Designing a minibinder against a Sphingobium MarR family regulator

The binder covered a largely hydrophobic surface formed by helices near the two ends of the target, a MarR family winged helix-turn-helix transcriptional regulator from Sphingobium. All structures and binding outcomes here were computed, not measured.

Target sequence: MPALDMLLEFYARATRSPMSITDLCLATRASQRTAVRHIERLEKEGMLIRRGDSHDRRRVMLELTPLAVTTLDRFFDDVLASLVHDPP

Starting binder, 92 residues: SEKKKEEVIEQAIEEAEAEVPLDPDGEEEQIELADRAGDLLHALLVELYKDEIAGLSEAEKDEVYEEFLPILRKMAKVIPLKYQAKRRAAAQ

Computed backbone of the complex, before any changes:
């Protein structure tokens, strides 16, 4: 579940700007050890990319991929369409 | 348990509504949409994690439902925001 929580943290933000690992841990209340494990998985699945911070090379910045955005957009658009077109 | 499920959904919707400005032209519609979305989104999370839930005791299932809360809150926020955005685009 931490992986989905991380994806939604990026997606639900208005700008979807890159986040550091520290920022992501604070927002999801995950330890850095747990976060790194899930970030590596998300990278392998093509959902996140790492960017080196040119200003501070020890800092890793993370960003949603276009694949992740497209996947989540389709999911939520389908949910919204279901709610609008098929009321109780 | 059914009680834990209802508690998690209600709390997630309440927290999400606090984060999303109400559209003055569709206030009641936005609230109703968020409520209906909560039930649907919870059911989708249960389906997504069905293998993890299978074979768990009721107490263990309730722990999983508690873990849904931050996820459901974020998902419940997205729905009204996308609805508002579609309405603004249609009004242009």
């Amino acid at each position: 579940m931490p992986a989905l929580d991380m994806l939604l943290e990026f997606y639900a933000r208005a700008t979807r700007s890159p986040m550091s690992i520290t920022d992501l841990c604070l927002a999801t209340r995950a330890s850095q050890r747990t976060a790194v494990r899930h970030i590596e998985r998300l990278e392998k699945e093509g959902m996140l990319i790492r960017r080196g911070d040119s200003h501070d090379r020890r800092r890793v910045m993370l960003e949603l991929t276009p694949l992740a955005v497209t996947t989540l957009d389709r999911f939520f658009d389908d949910v919204l369409a279901s709610l609008v077109h098929d009321p109780p | 348990s059914e009680k834990k499920k209802e508690e998690v959904i209600e709390q997630a919707i309440e927290e999400a509504e606090a984060e999303v400005p109400l559209d003055p032209d569709g206030e009641e519609e936005q609230i109703e949409l968020a409520d209906r979305a909560g039930d649907l989104l919870h059911a989708l999370l249960v389906e997504l994690y069905k293998d993890e839930i299978a074979g768990l005791s009721e107490a263990e299932k309730d722990e999983v439902y508690e873990e849904f809360l931050p996820i459901l809150r974020k998902m419940a926020k997205v729905i009204p925001l996308k609805y508002q955005a579609k309405r603004r685009a249609a009004a242009q």

The binder's second helix (including L33, R36, L41 and L44) lay along target F75, V79, L80 and L83. Its third helix (including I71, M75 and V78) met target L4, L8, A12 and F76, with lysines reaching nearby acidic residues. Every edit below was made to the binder, and each candidate was built from and compared with the best design so far.

The first candidate combined A37S, L45H and Y49D, and it ranked far worse. In the second helix, position 45 lost its slight touch on target L4, position 49 left target M1, and binder L41 came off target F75 and V79. Polar groups may have suited this greasy face poorly, though no single edit could be blamed.

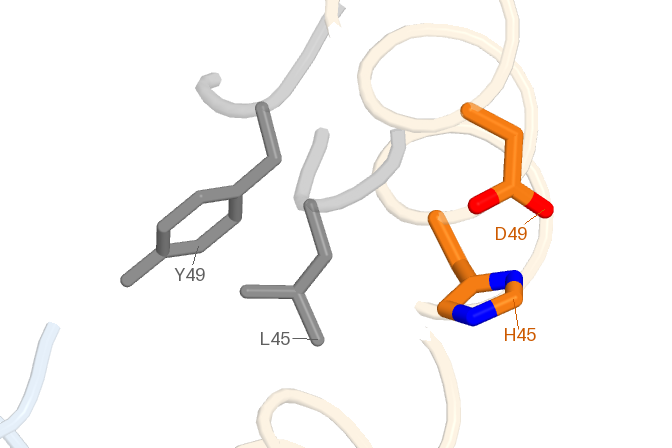
Y49D and L45H, with no target residue close enough to draw; close-ups show old side chains in gray, new ones in orange and target residues in blue. Here and below, any dashes link polar atoms that lie close in one sampled model; the description keeps to bonds found in a majority of the models.

With Y49F, A76S and P80V, computed binding went up, and this became the best design so far. F49 rested on target M1 as the tyrosine had, while positions 76 and 80 made no lasting target contact. Elsewhere, binder E19 and K77 gained hydrogen bonds to the target backbone at A14 and A12, and binder I79 reached target L80. Removing a proline may have let the third helix settle better.

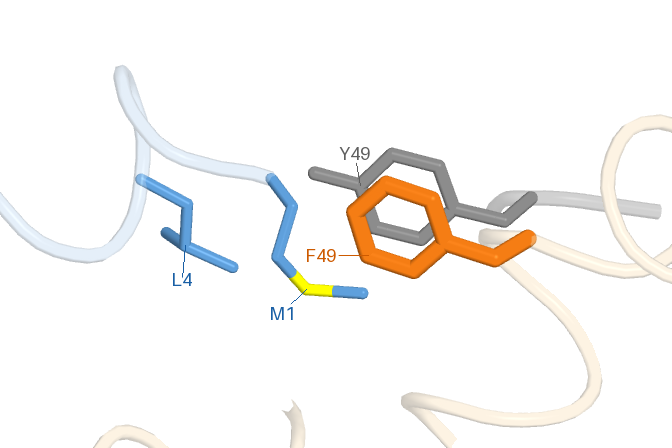
Y49F with target M1 and L4.

M75V underperformed in silico. The methionine had stretched from the third helix to target L8, F75 and F76, whereas valine reached only F76. Binder L40, L41 and L44 also lost contacts, suggesting that the long side chain supported the packing around it.

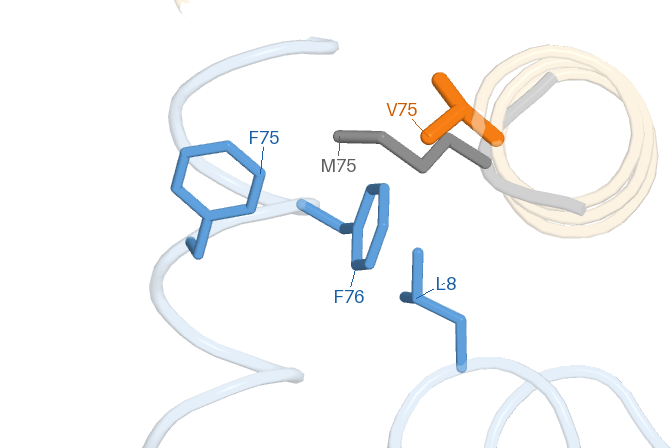
M75V with target L8, F75 and F76.

The reversion F49Y ranked about the same, so F49 stayed. Either ring lay against target M1, and the hydroxyl seemed to matter little. The earlier gain therefore probably came from A76S, P80V or both.

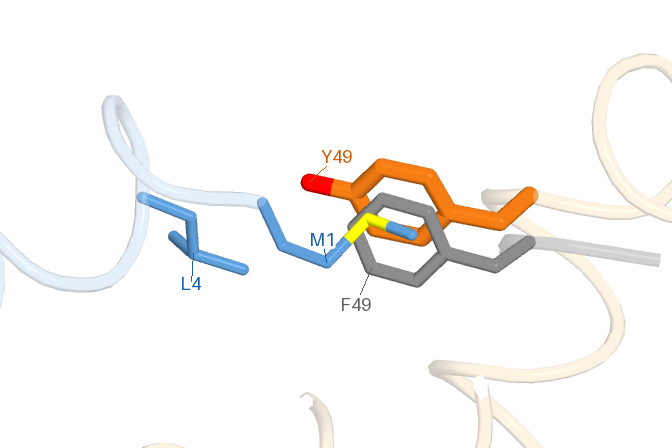
F49Y with target M1 and L4.

K77V left computed binding essentially unchanged and was not kept. Valine gave up the lysine's packing and backbone hydrogen bond at target A12, so those contacts appeared dispensable.

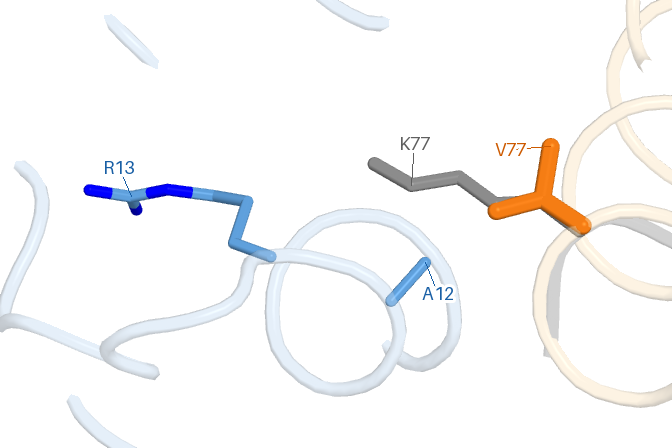
K77V with target A12 and R13.

For F68L, the predicted effect was neutral, and the phenylalanine was retained. The smaller leucine no longer held target M1 steadily. That residue sat at the tip of the target chain and had other binder partners, which may explain the tolerance.

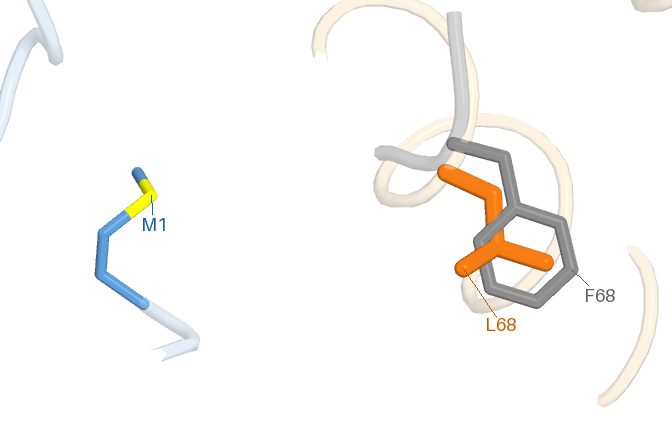
F68L with target M1.

The next candidate carried L45Q, F68L and K86Q and was expected to be a far weaker binder. Q45 lost the light contact with target L4, L68 still met target M1, and Q86 grazed target V84 where lysine had grazed L80. Since F68L alone had been harmless, suspicion fell on the glutamines. As in the first candidate, a polar residue at 45 coincided with binder L41 leaving target F75 and V79.

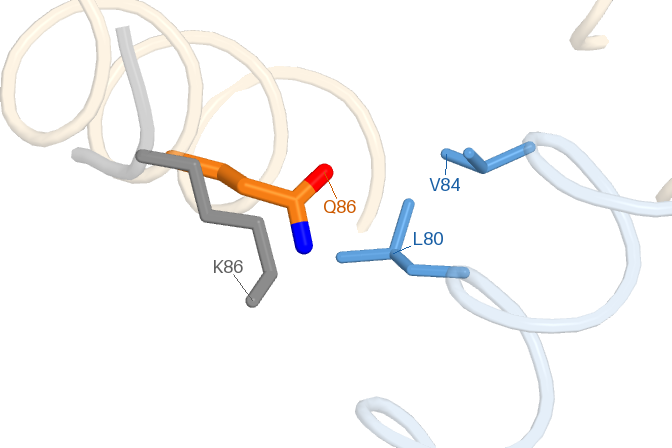
K86Q with target L80 and V84.

L41F outperformed the best design so far in silico and replaced it. From the second helix, the ring kept leucine's contacts with target F75 and V79 and added F76. A larger aromatic side chain plausibly filled the space beside these phenylalanines more completely. Nearby, binder L40 shifted from target L83 to V79, and binder Y83 gained target V84.

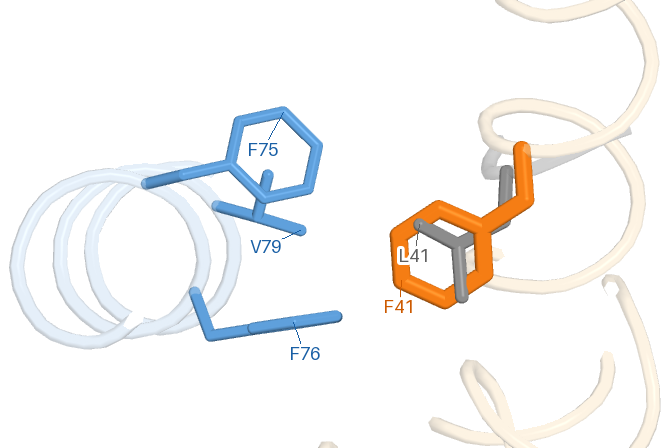
L41F with target F75, F76 and V79.

Computed binding went down sharply with A37L, E67L and I71L. L37 leaned more fully on target L83 than alanine had, but L67 lost target M1, and L71 kept target L4 and L8 while dropping M1 and D5. Binder F41 also lost target F75. Extra bulk at 37 or the changes along the third helix could have disturbed the fit.

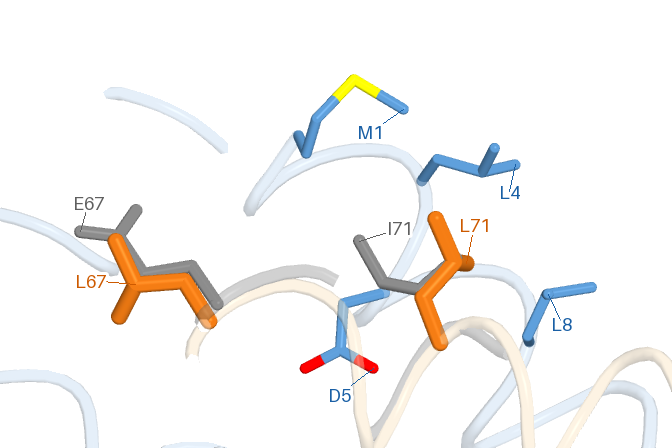
I71L and E67L with target M1, L4, D5 and L8.

M75E had a strongly negative predicted effect. The methionine had nestled among target L8, F75 and F76, and with glutamate the complex could not be modelled reliably. Burying a charge among nonpolar side chains is costly, which was the likely cause. Together with the valine result, this suggested a need for both reach and hydrophobicity.

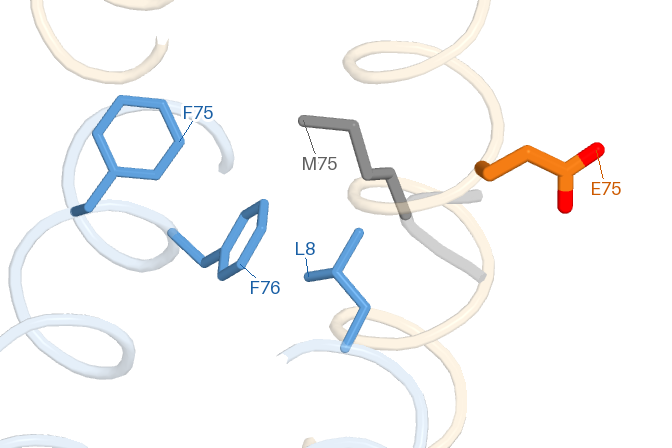
M75E with target L8, F75 and F76.

The K86F candidate ranked better and was carried forward. Late in the third helix, the lysine had only brushed target L80, whereas phenylalanine settled against target V84. The ring probably covered this hydrophobic edge better than a flexible, charged side chain could.

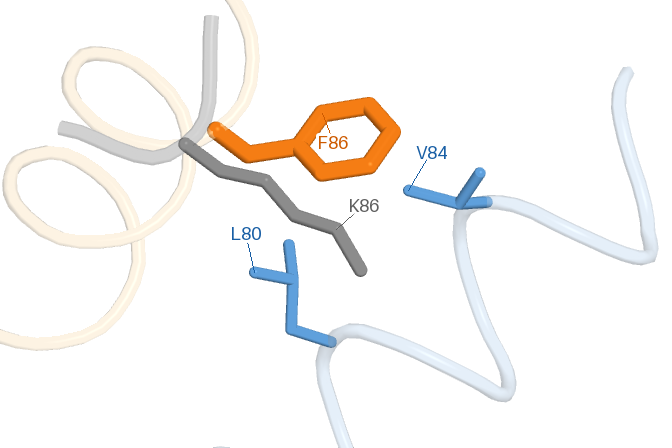
K86F with target L80 and V84.

L33F made no clear difference to computed binding and was set aside. The ring added target L80 to the existing L83 contact, but other contacts shuffled, with binder F49 losing target L4 and binder P70 losing target D5. Gains and losses may have cancelled.

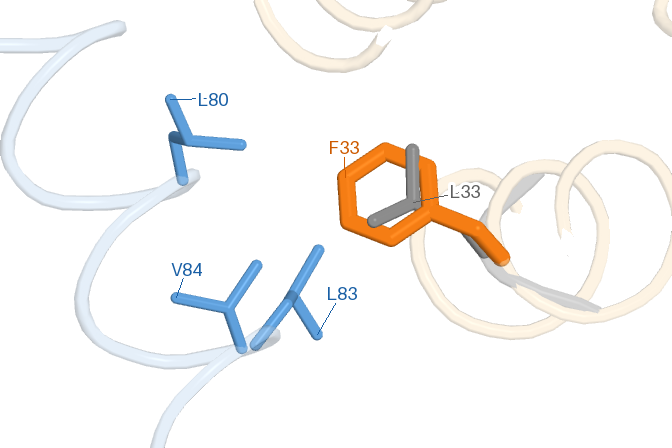
L33F with target L80, L83 and V84.

A candidate with L44A, F68M and K77R was expected to be a weaker binder. Alanine at 44 no longer reached target F75, while M68 stayed on target M1 and R77 kept the hydrogen bond to target A12, though not the packing. Positions 68 and 77 had tolerated other edits, making L44A the likeliest cause, although it was never tested alone.

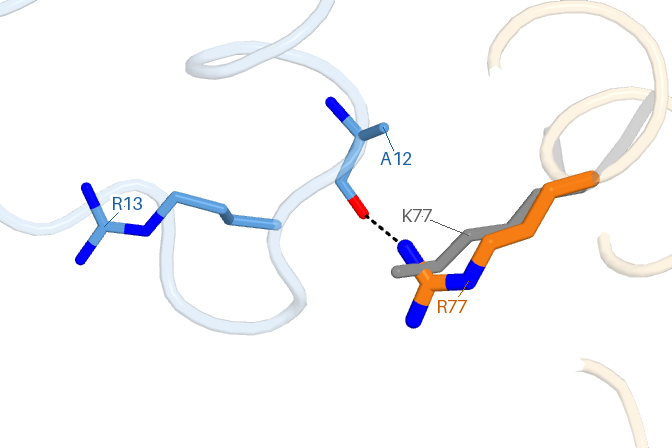
K77R with target A12 and R13.

Together, L33I, A37L and K77N underperformed badly in silico. I33 and L37 both met target L83, and N77 lost target A12. More tellingly, binder F41 came away from target F75, F76 and V79. Both candidates containing A37L had thus loosened F41, hinting that a leucine one turn away propped the helix off the target.

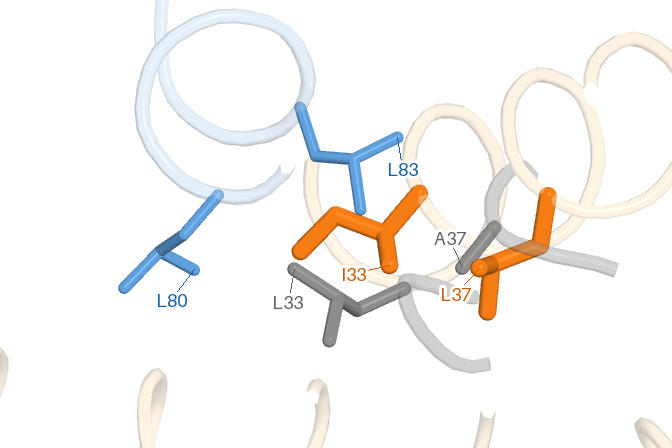
L33I and A37L with target L80 and L83.

With D39E, the ranking hardly moved, and the aspartate stayed. Neither acid made a persistent target contact from this spot on the second helix, so the extra length had little to act on.

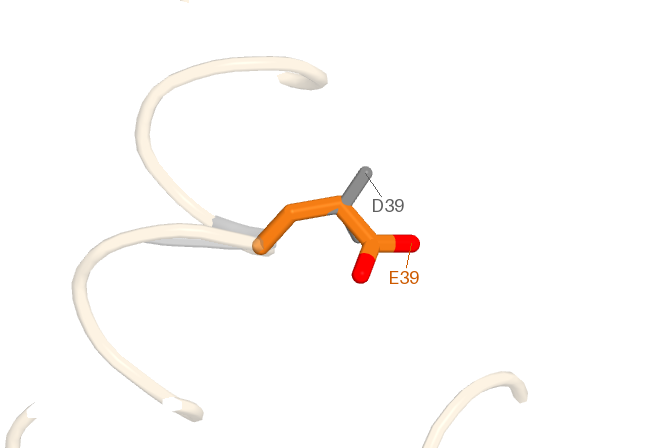
D39E, with no target residue near enough to draw.

The combination of E32R, L33P and R36Y ranked much worse. R36 had hydrogen bonded to the target backbone at L83 and D86, formed a salt bridge with D86 and lain against L83 and P87. Tyrosine kept only the packing on L83. R32 lost a faint contact with target P88, and P33 let go of target L83. The lost polar contacts and a proline within the helix were both plausible causes.

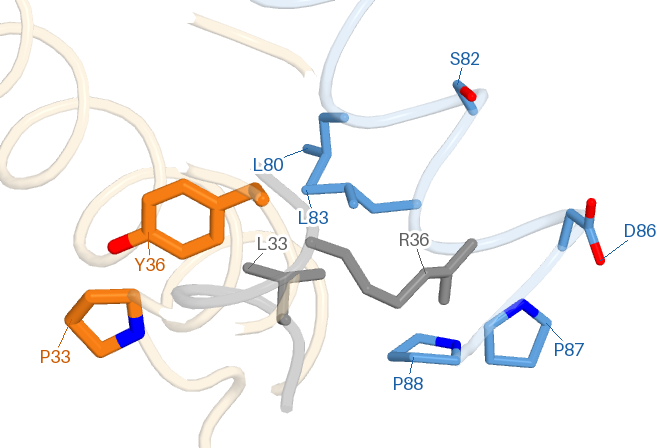
R36Y and L33P with target L80, S82, L83, D86, P87 and P88.

The best design overall was the K86F candidate, which carried L41F, Y49F, A76S, P80V and K86F. It ranked far better than the start, and its interface was predicted with confidence.

Final binder: SEKKKEEVIEQAIEEAEAEVPLDPDGEEEQIELADRAGDLFHALLVELFKDEIAGLSEAEKDEVYEEFLPILRKMSKVIVLKYQAFRRAAAQ

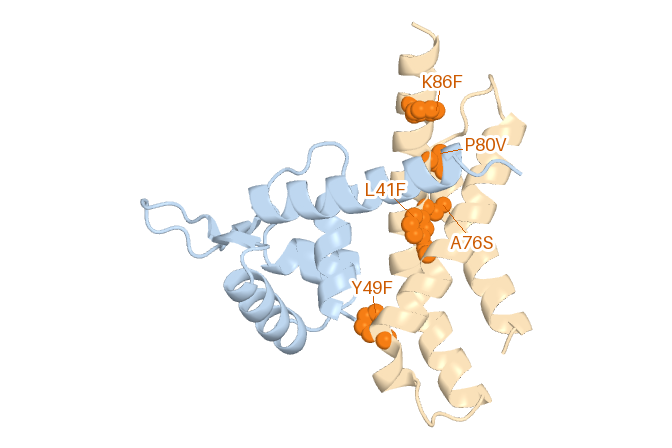
The whole final complex, with the target in pale blue, the binder in pale orange and side chains that differ from the start as orange spheres.

For this target, the predictions favored a well-filled hydrophobic center: a long nonpolar side chain at binder position 75 against target L8, F75 and F76, an aromatic ring at 41 against target F75, F76 and V79, and another at 86 over target V84. Less directly, they supported keeping binder L44, L45 and I71, a small residue at 37, either F or Y at 49, and the S76 and V80 pair. Around the rim, the preferred model paired binder R36 with target D86, binder K74 with target D5 and E9, and binder K82 with target D77, though none of these pairs was tested alone. Binder positions 33, 39, 68 and 77 each accepted a single edit with little predicted effect.

The clearest things to avoid were a shorter or charged side chain at 75. On the weaker evidence of combined edits, the predictions also disfavored polar residues at 45 and 49, bulk at 37, proline at 33 and losing the arginine at 36.